# Nanobody variants against a ribonuclease P protein

The target is the ribonuclease P protein component from Flavobacteriales.

Target sequence: MNQKYPTKEKLKQKREIDLLFGKGKWLTCGNLRVISIDLDKKPQEGLIVENQKVGVSVSKRYFKKAVHRNRIKRQLREVYRLNKSVFTTVFGAHSLSMIFWVSSEMPKDFKSLEQNFISLCKSKK

Starting nanobody, numbered sequentially rather than by an antibody scheme: EVQLVESGGGLVQPGGSLRLSCAASGFDLDEYSMSWVRQAPGKGLEWVATILSIFGLKYYVDSVKGRFTISRDNAKKSLYLQMNSLRAEDTAVYYCARNADDGFTPGGGIKYDHRGQGTLVTVSS

Folding the sequences together gives this model.
């Protein structure tokens, strides 16, 4: 039900980001890729999070202009907000994740991006 | 055309230091994750270190942690590997490599799309 994306859910801390890329697992579906670590399943000494934290990213290799990358990032945040419950169920309530757009094409429209996002979540076992 | 040219190898005594350089051309260095890999005589390729395009995060194989430092200078289009406290087992041909995508698992199947010719490092009394 909660469709907000508050500051406490934003992945920003260097230690958390370092951990995510060091020990997280990648999942790819279509033009989306996620790296995630579920801290309930893989506890880390001295690190406790009160809630899941999610970041979004678009590489300069796909879009050189910041305006395009920022537009895609806003779409990624929106699709996460609207589908947070399925994401949380799949990746865990105390997880760290980063969601990537991995195509040189802009998302076709929001509906197709949302379908890709839901398919990504459903592809996790 | 993408080119990677390594330099700075040589003969050094145990405990010594070397700085390897990799001159990159044909692409913007900060847009890609970059790695150093090495091949000891008669052995396969071993991943040594990676600097990610995202946040410049750095990761190392356990055997070199605390001794080697990866860095880059985007203005000079150069990637570096500072190697301190060298050991005989560090003897290898060192290659500069461009990561094929943003997927990265330390010690896991990293894919590279370009690699230089290598520079030989010999650590011997």
């Amino acid at each position: 039900m909660n469709q907000k994306y508050p500051t406490k859910e934003k992945l920003k801390q260097k230690r958390e980001i370092d951990l995510l890329f060091g020990k997280g697992k990648w999942l790819t579906c279509g033009n989306l890729r996620v790296i995630s670590i579920d801290l309930d399943k893989k506890p880390q000494e001295g690190l406790i999070v009160e809630n899941q934290k999610v970041g979004v990213s678009v590489s300069k290799r796909y879009f050189k202009k910041a305006v395009h990358r920022n537009r895609i990032k806003r779409q990624l945040r929106e699709v996460y907000r609207l589908n947070k419950s399925v994401f949380t169920t799949v990746f865990g309530a105390h997880s760290l994740s980063m969601i990537f757009w991995v195509s040189s094409e802009m998302p076709k429209d929001f509906k197709s991006l949302e379908q890709n996002f839901i398919s990504l979540c459903k592809s996790k076992k | 055309e993408v080119q990677l040219v390594e330099s700075g190898g040589g003969l050094v005594q145990p405990g010594g230091s070397l700085r390897l350089s990799c001159a990159a051309s044909g692409f913007d260095l900060d847009e890609y994750s970059m790695s150093w890999v090495r091949q000891a005589p008669g052995k396969g390729l071993e991943w040594v270190a990676t600097i990610l395009s995202i946040f410049g995060l750095k990761y190392y194989v356990d055997s070199v942690k605390g001794r080697f430092t990866i860095s880059r200078d985007n203005a000079k289009k150069s990637l570096y590997l500072q190697m301190n406290s060298l050991r005989a087992e560090d003897t290898a041909v060192y290659y500069c490599a461009r990561n094929a995508d943003d997927g990265f698992t330390p010690g896991g199947g990293i894919k590279y799309d370009h690699r230089g010719q290598g520079t030989l490092v010999t650590v011997s009394s």

All structures and binding effects here are computed, and confirming them would take experiments.

## Step 1: Leu52Phe

What happens when the starting design takes Leu52Phe in its second binding loop, CDR2?

Result: Computed binding goes down. Leu52 rests against the target's Phe21, whereas the variant cannot be placed reliably on the target. A rigid ring may be too bulky for this spot.

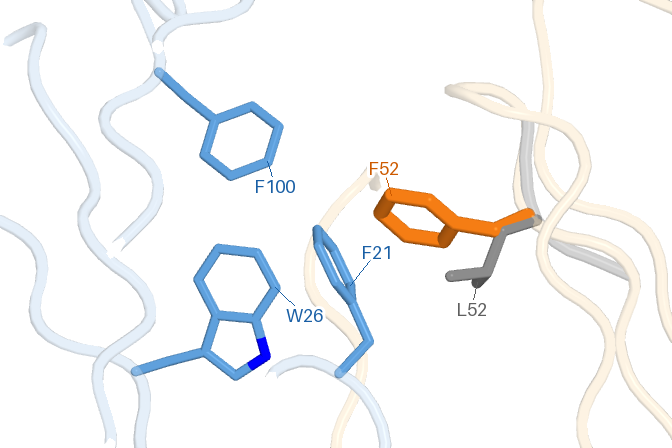
Leu52Phe, with the old side chain in gray, the new one in orange and target residues Phe21, Trp26 and Phe100 in blue. In every panel, a dashed line is a polar contact in that particular model; only those that persist from model to model count as bonds in the text.

## Step 2: Tyr59Ile

How does Tyr59Ile, also in CDR2, fare?

Result: It lowers computed binding. Tyr59 hydrogen-bonds to the backbone of target Asp18 and lies against Phe21 and Gly22. Isoleucine has neither the hydroxyl nor the ring, which may be why no dependable complex emerges.

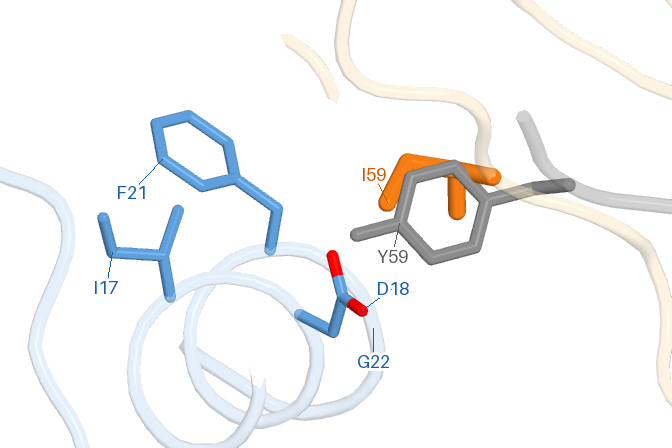
Tyr59Ile beside target Ile17, Asp18, Phe21 and Gly22.

## Step 3: Leu57Trp

What does Leu57Trp do in the same loop?

Result: Computed binding falls. Leu57 fits against Ile17, Asp18 and Phe21 on a target helix. The variant's placement is uncertain, so crowding by the larger tryptophan is only a possible cause.

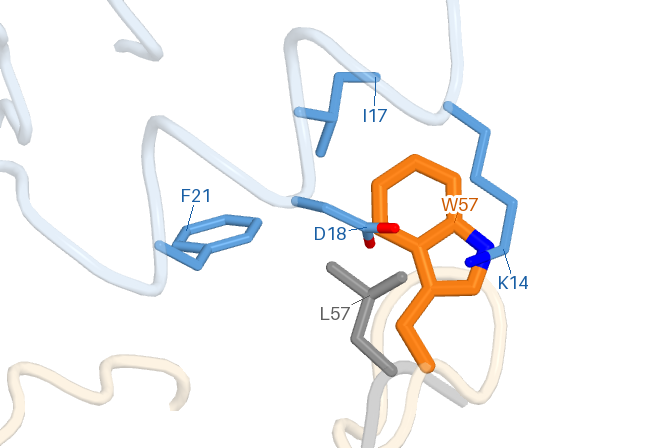
Leu57Trp with target Lys14, Ile17, Asp18 and Phe21.

## Step 4: Asn99Trp and Pro106His

What comes of pairing Asn99Trp and Pro106His in CDR3?

Result: Together they bring computed binding down. Asn99 only grazes target Arg61, while Pro106 sits against target Gly22. With two larger rings in their place, the model finds no convincing arrangement, and either change could be responsible.

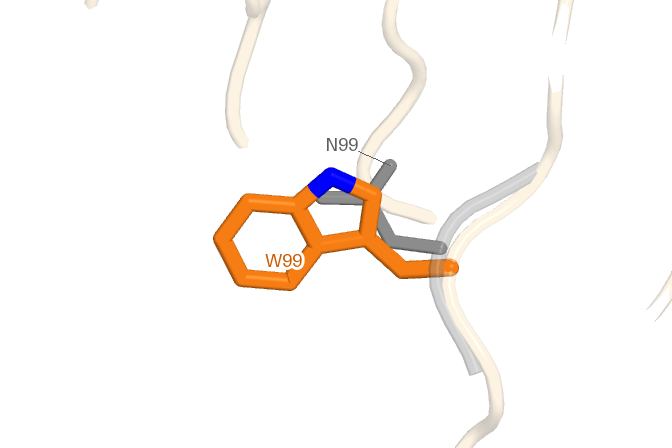
Asn99Trp, with the variant overlaid on the earlier design's pose and no target residue near enough to draw.

## Step 5: Leu57Tyr and Tyr59Val

How does CDR2 respond to Leu57Tyr with Tyr59Val?

Result: Computed binding drops. Both original residues lie against target Asp18 and Phe21, and their replacements' contacts cannot be assigned. Extra bulk at 57 or the loss of tyrosine's hydrogen bond at 59 could each contribute.

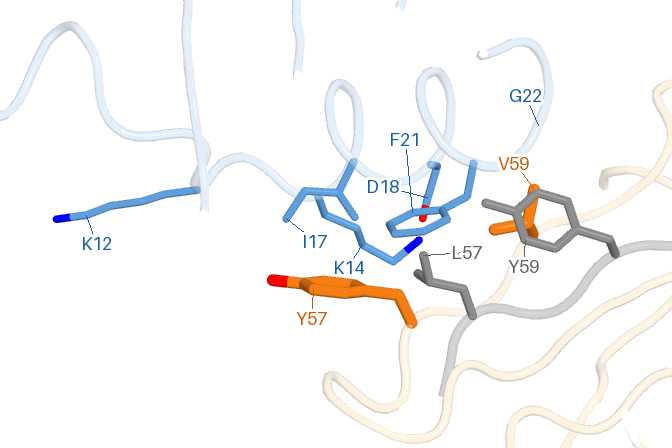
Leu57Tyr and Tyr59Val near target Lys12, Lys14, Ile17, Asp18, Phe21 and Gly22.

## Step 6: Gly103Trp

What if Gly103Trp adds a large side chain to CDR3?

Result: Computed binding holds about level, so the start remains the running best. Glycine scarcely reaches target Trp26 and Arg33, while tryptophan lies against both and Val102. Binder Asp102 gains a hydrogen bond to target Ser59, but binder Phe104 loses its backbone bond to Trp26. The gains and the loss may cancel.

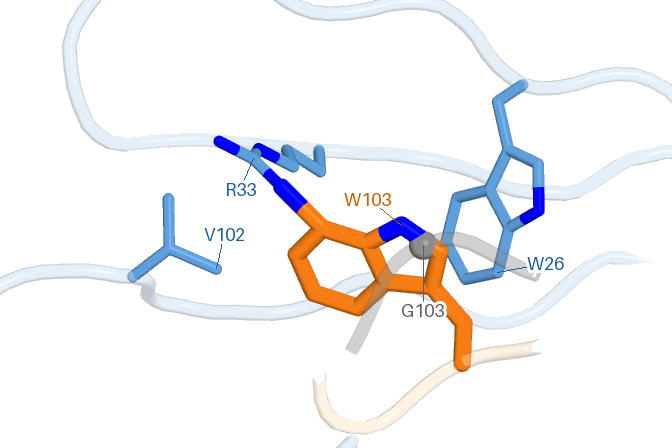
Gly103Trp with target Trp26, Arg33 and Val102.

## Step 7: Leu52Lys

What does a positive charge, Leu52Lys, do in CDR2?

Result: It sends computed binding down. Leucine offers target Phe21 a nonpolar surface, and the lysine variant has no clear placement. Given that phenylalanine also fares worse, this site seems to prefer a moderately sized hydrophobic residue.

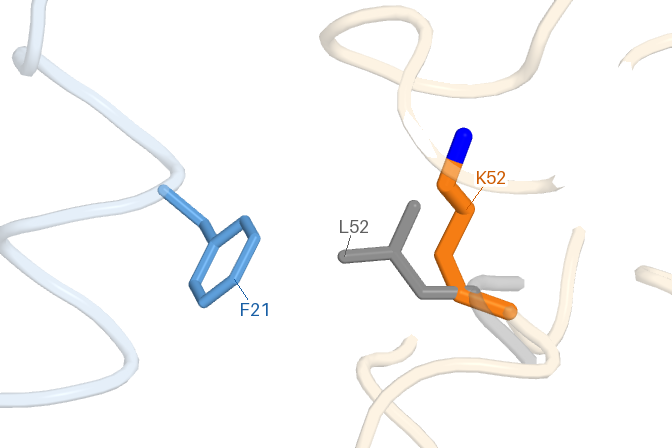
Leu52Lys next to target Phe21.

## Step 8: Asn99Trp and Asp102Met

How does Asn99Trp fare alongside Asp102Met in CDR3?

Result: Computed binding declines. In the starting design, Asn99 brushes target Arg61 and Asp102 forms a salt bridge with it. Methionine cannot keep that bridge, but the tryptophan shared with step 4 is also suspect. The modelled complex is too uncertain to decide.

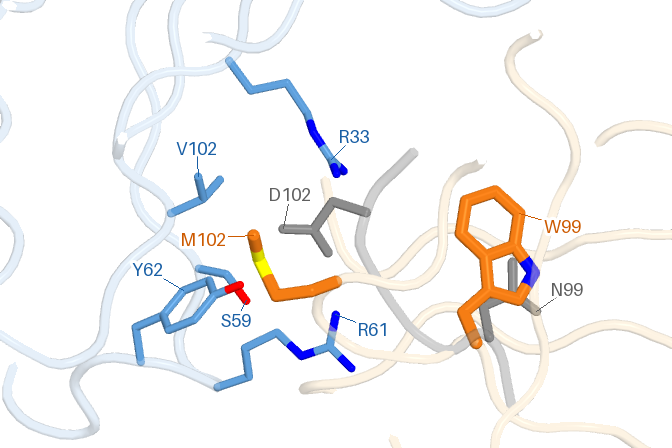
Asp102Met and Asn99Trp, overlaid on the earlier design's pose, with target Arg33, Ser59, Arg61, Tyr62 and Val102.

## Step 9: Glu31Asp and Asp113Asn

What follows from Glu31Asp in CDR1 plus Asp113Asn in CDR3?

Result: The pair reduces computed binding. Glu31 lies along target Lys60 and Arg61, while Asp113 has no lasting target contact. No trustworthy geometry is predicted for the variant. Shorter reach at 31 could matter, as could an indirect effect on CDR3.

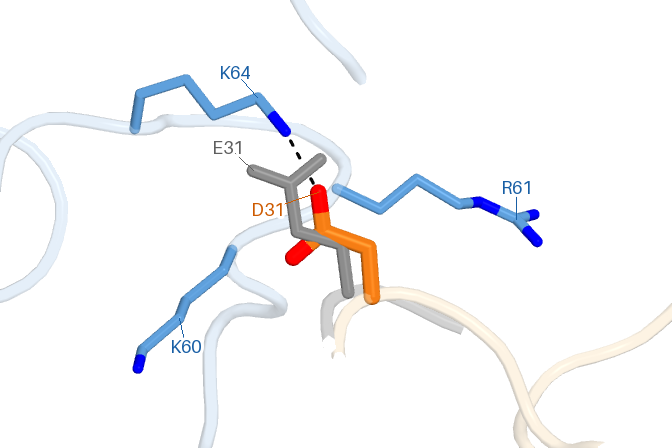
Glu31Asp near target Lys60, Arg61 and Lys64.

## Step 10: Glu31Leu and Tyr59Ser

What about Glu31Leu in CDR1 with Tyr59Ser in CDR2?

Result: Computed binding goes down, leaving the start as the running best. The changes remove an acid beside target Lys60 and Arg61 and a ring beside target Phe21 and Gly22. Either loss might explain why the variant has no well-defined position.

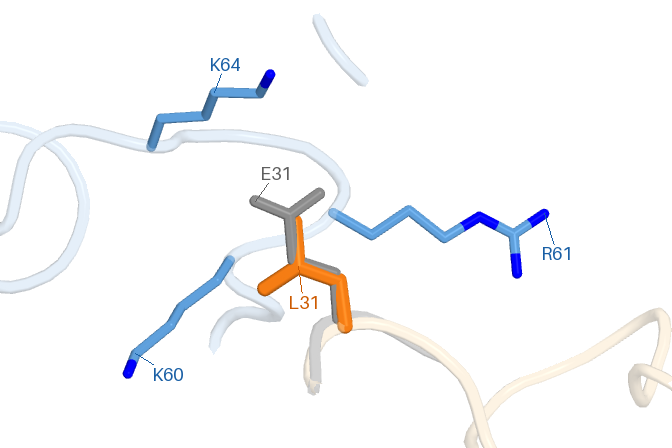
Glu31Leu with target Lys60, Arg61 and Lys64.

## Step 11: Ile54Met

What is the effect of Ile54Met in CDR2?

Result: Computed binding goes up, and this becomes the running best. Isoleucine touches target Phe21, Met98 and Phe100, of which methionine keeps only Phe100. Its neighbours gain, however: Phe55 meets target Phe21, Leu57 reaches target Lys14, and Tyr59 adds a hydrogen bond to target Asp18. The flexible, unbranched side chain may let the loop settle against the helix.

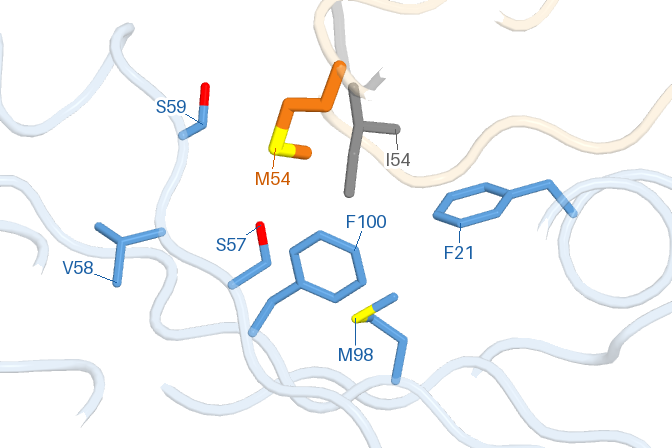
Ile54Met among target Phe21, Ser57, Val58, Ser59, Met98 and Phe100.

## Step 12: Tyr59Thr

With Met54 carried forward, what does Tyr59Thr do in CDR2?

Result: Computed binding falls sharply. Tyr59 now hydrogen-bonds to both the backbone and side chain of target Asp18 while covering Phe21 and Gly22. The threonine variant cannot be positioned with confidence. It keeps a hydroxyl but probably lacks the reach and flat surface, as do the other replacements tried here.

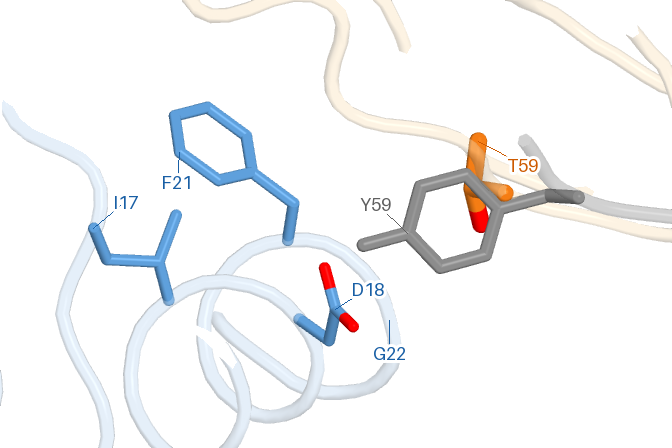
Tyr59Thr beside target Ile17, Asp18, Phe21 and Gly22.

## Step 13: Pro106Val

How does Pro106Val in CDR3 compare with the running best?

Result: Computed binding is lower, so proline stays. Pro106 rests on target Gly22, whereas valine only skims Phe21 and Gly22. Binder Met54 loses target Phe100, and binder Phe104 loses its backbone bond to target Trp26. Binder Asp102 gains a salt bridge to target Arg33 and contacts with Tyr62 and Val102, apparently too little to compensate.

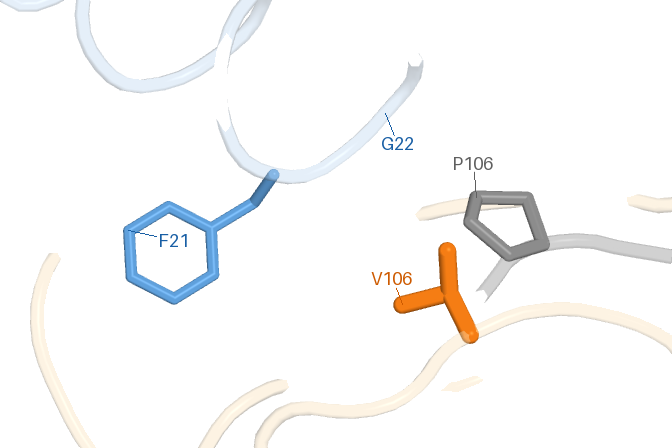
Pro106Val with target Phe21 and Gly22.

## Step 14: Asp102Ile

What happens when Asp102Ile removes a charge from CDR3?

Result: Computed binding rises, and Ile102 joins Met54 in the running best. In the Met54 design, Asp102 makes only glancing contact with target Trp26, Arg33, Ser59 and Arg61. Isoleucine nestles against target Arg33, Phe100 and Val102, and binder Met54 gains target Ser59. A hydrophobic side chain probably suits this partly nonpolar patch better than a loosely paired acid.

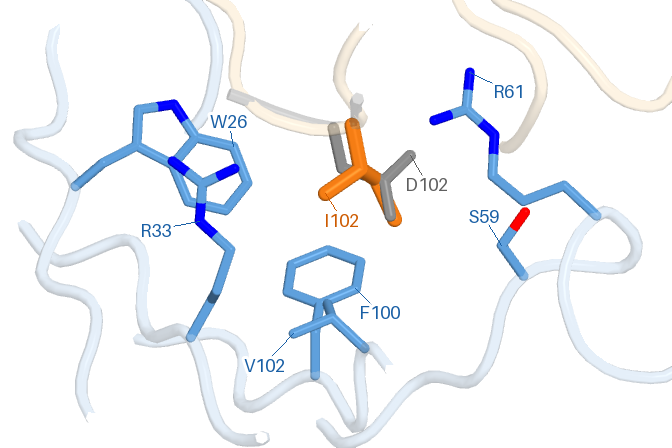
Asp102Ile among target Trp26, Arg33, Ser59, Arg61, Phe100 and Val102.

## Step 15: Gly103Arg and Pro106Lys

What do two positive charges, Gly103Arg and Pro106Lys, do in CDR3?

Result: They raise computed binding, and both enter the running best. Where glycine hardly made contact, Arg103 lies against target Trp26 and Arg33 and hydrogen-bonds to Thr28, despite Arg33's like charge. Lys106 keeps proline's contact with target Gly22 and adds a backbone-to-backbone hydrogen bond with Phe21, perhaps using the amide hydrogen that proline lacks.

Elsewhere, binder Gly56 gains a backbone bond to target Lys14, Ile102 meets target Trp26, and Thr105 meets target Lys23. Binder Tyr59 loses target Gly22, and Asp101 loses its salt bridge to target Arg33. Neither change can be credited alone.

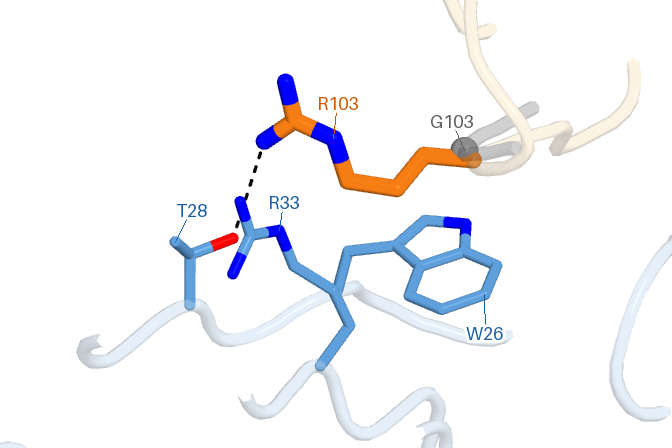
Gly103Arg with target Trp26, Thr28 and Arg33.

## Step 16: Phe104Tyr

What difference does one hydroxyl, Phe104Tyr, make in CDR3?

Result: Computed binding drops steeply, and phenylalanine is kept. Both residues make the backbone bond to target Trp26. Binder Met54 gains target Phe21, but Asp28 loses its salt bridge to target Lys64, Gly56 its bond to target Lys14, and Ile102 its contact with target Arg61. The contacts at 104 itself do not explain so large a fall.

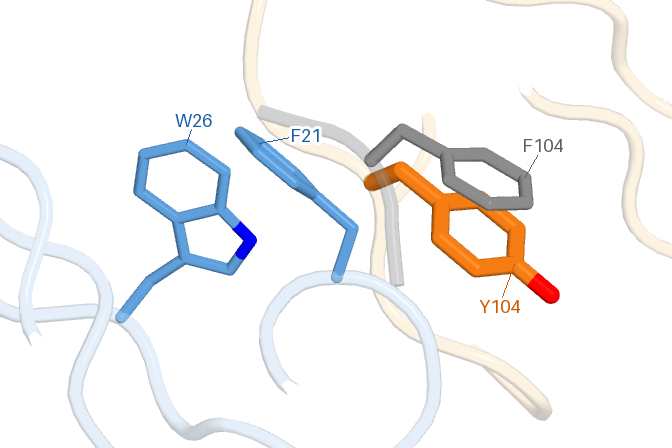
Phe104Tyr beside target Phe21 and Trp26.

## Step 17: Asp30Glu and Ile102Leu

How do Asp30Glu in CDR1 and Ile102Leu in CDR3 fare together?

Result: Computed binding goes far down, and neither is kept. Asp30 forms a salt bridge with target Lys60, which the longer glutamate only grazes. Leu102 retains target Trp26, Phe100 and Val102 but loses Arg61. Binder Gly56 loses its bond to target Lys14, although Tyr59 regains target Gly22 and Thr105 bonds to the backbone of target Gly24. Exact shape seems to matter at one or both positions.

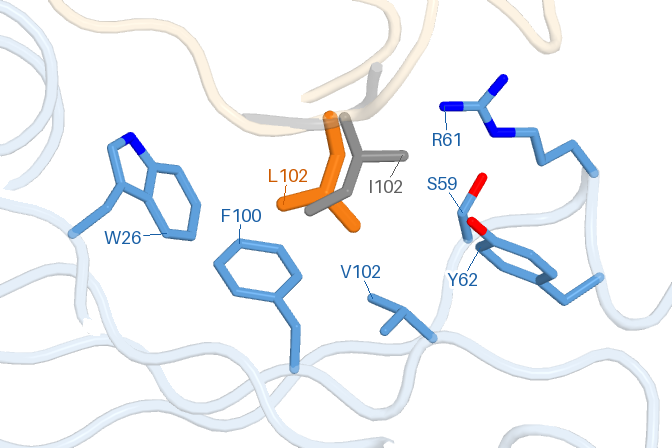
Ile102Leu among target Trp26, Ser59, Arg61, Tyr62, Phe100 and Val102.

## Overall best: Ile54Met, Asp102Ile, Gly103Arg and Pro106Lys

The design from step 15 ranks highest, with computed binding far above the start and a confidently predicted interface.

Final sequence: EVQLVESGGGLVQPGGSLRLSCAASGFDLDEYSMSWVRQAPGKGLEWVATILSMFGLKYYVDSVKGRFTISRDNAKKSLYLQMNSLRAEDTAVYYCARNADIRFTKGGGIKYDHRGQGTLVTVSS

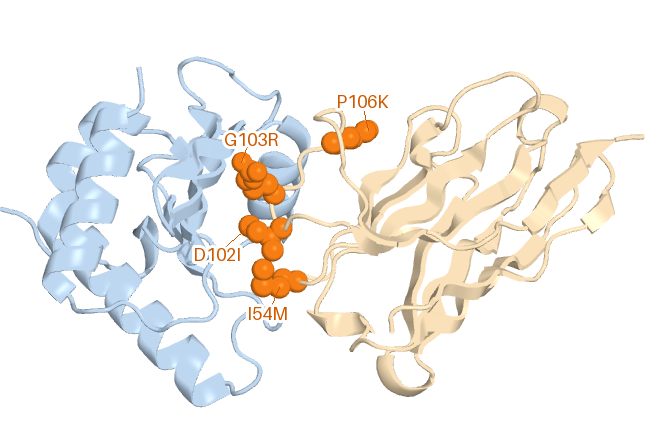
The final complex, with the target in pale blue, the binder in pale orange and side chains that differ from the start as orange spheres.

## What does this target want from a binder?

Around the target helix from Lys14 to Phe21 and the nearby strands, the predictions favor a largely hydrophobic CDR2: leucines at 52 and 57, flexible Met54, aromatic Phe55, and Tyr59 for its ring and its hydrogen bonds to target Asp18. In CDR1 they favor keeping acidic Asp28, Asp30 and Glu31 opposite target Lys60, Arg61 and Lys64.

In CDR3 they favor hydrophobic Ile102 against target Phe100 and Val102, Phe104 with its backbone bond to target Trp26, and Arg103 and Lys106 as a pair.

The predictions argue against aromatic bulk at binder positions 52 and 57, lysine at 52, smaller residues at 59, tyrosine at 104 and valine at 106. Tryptophan at 99, the replacements at 30 and 31, and leucine at 102 also look unfavorable, though each is seen only alongside another change.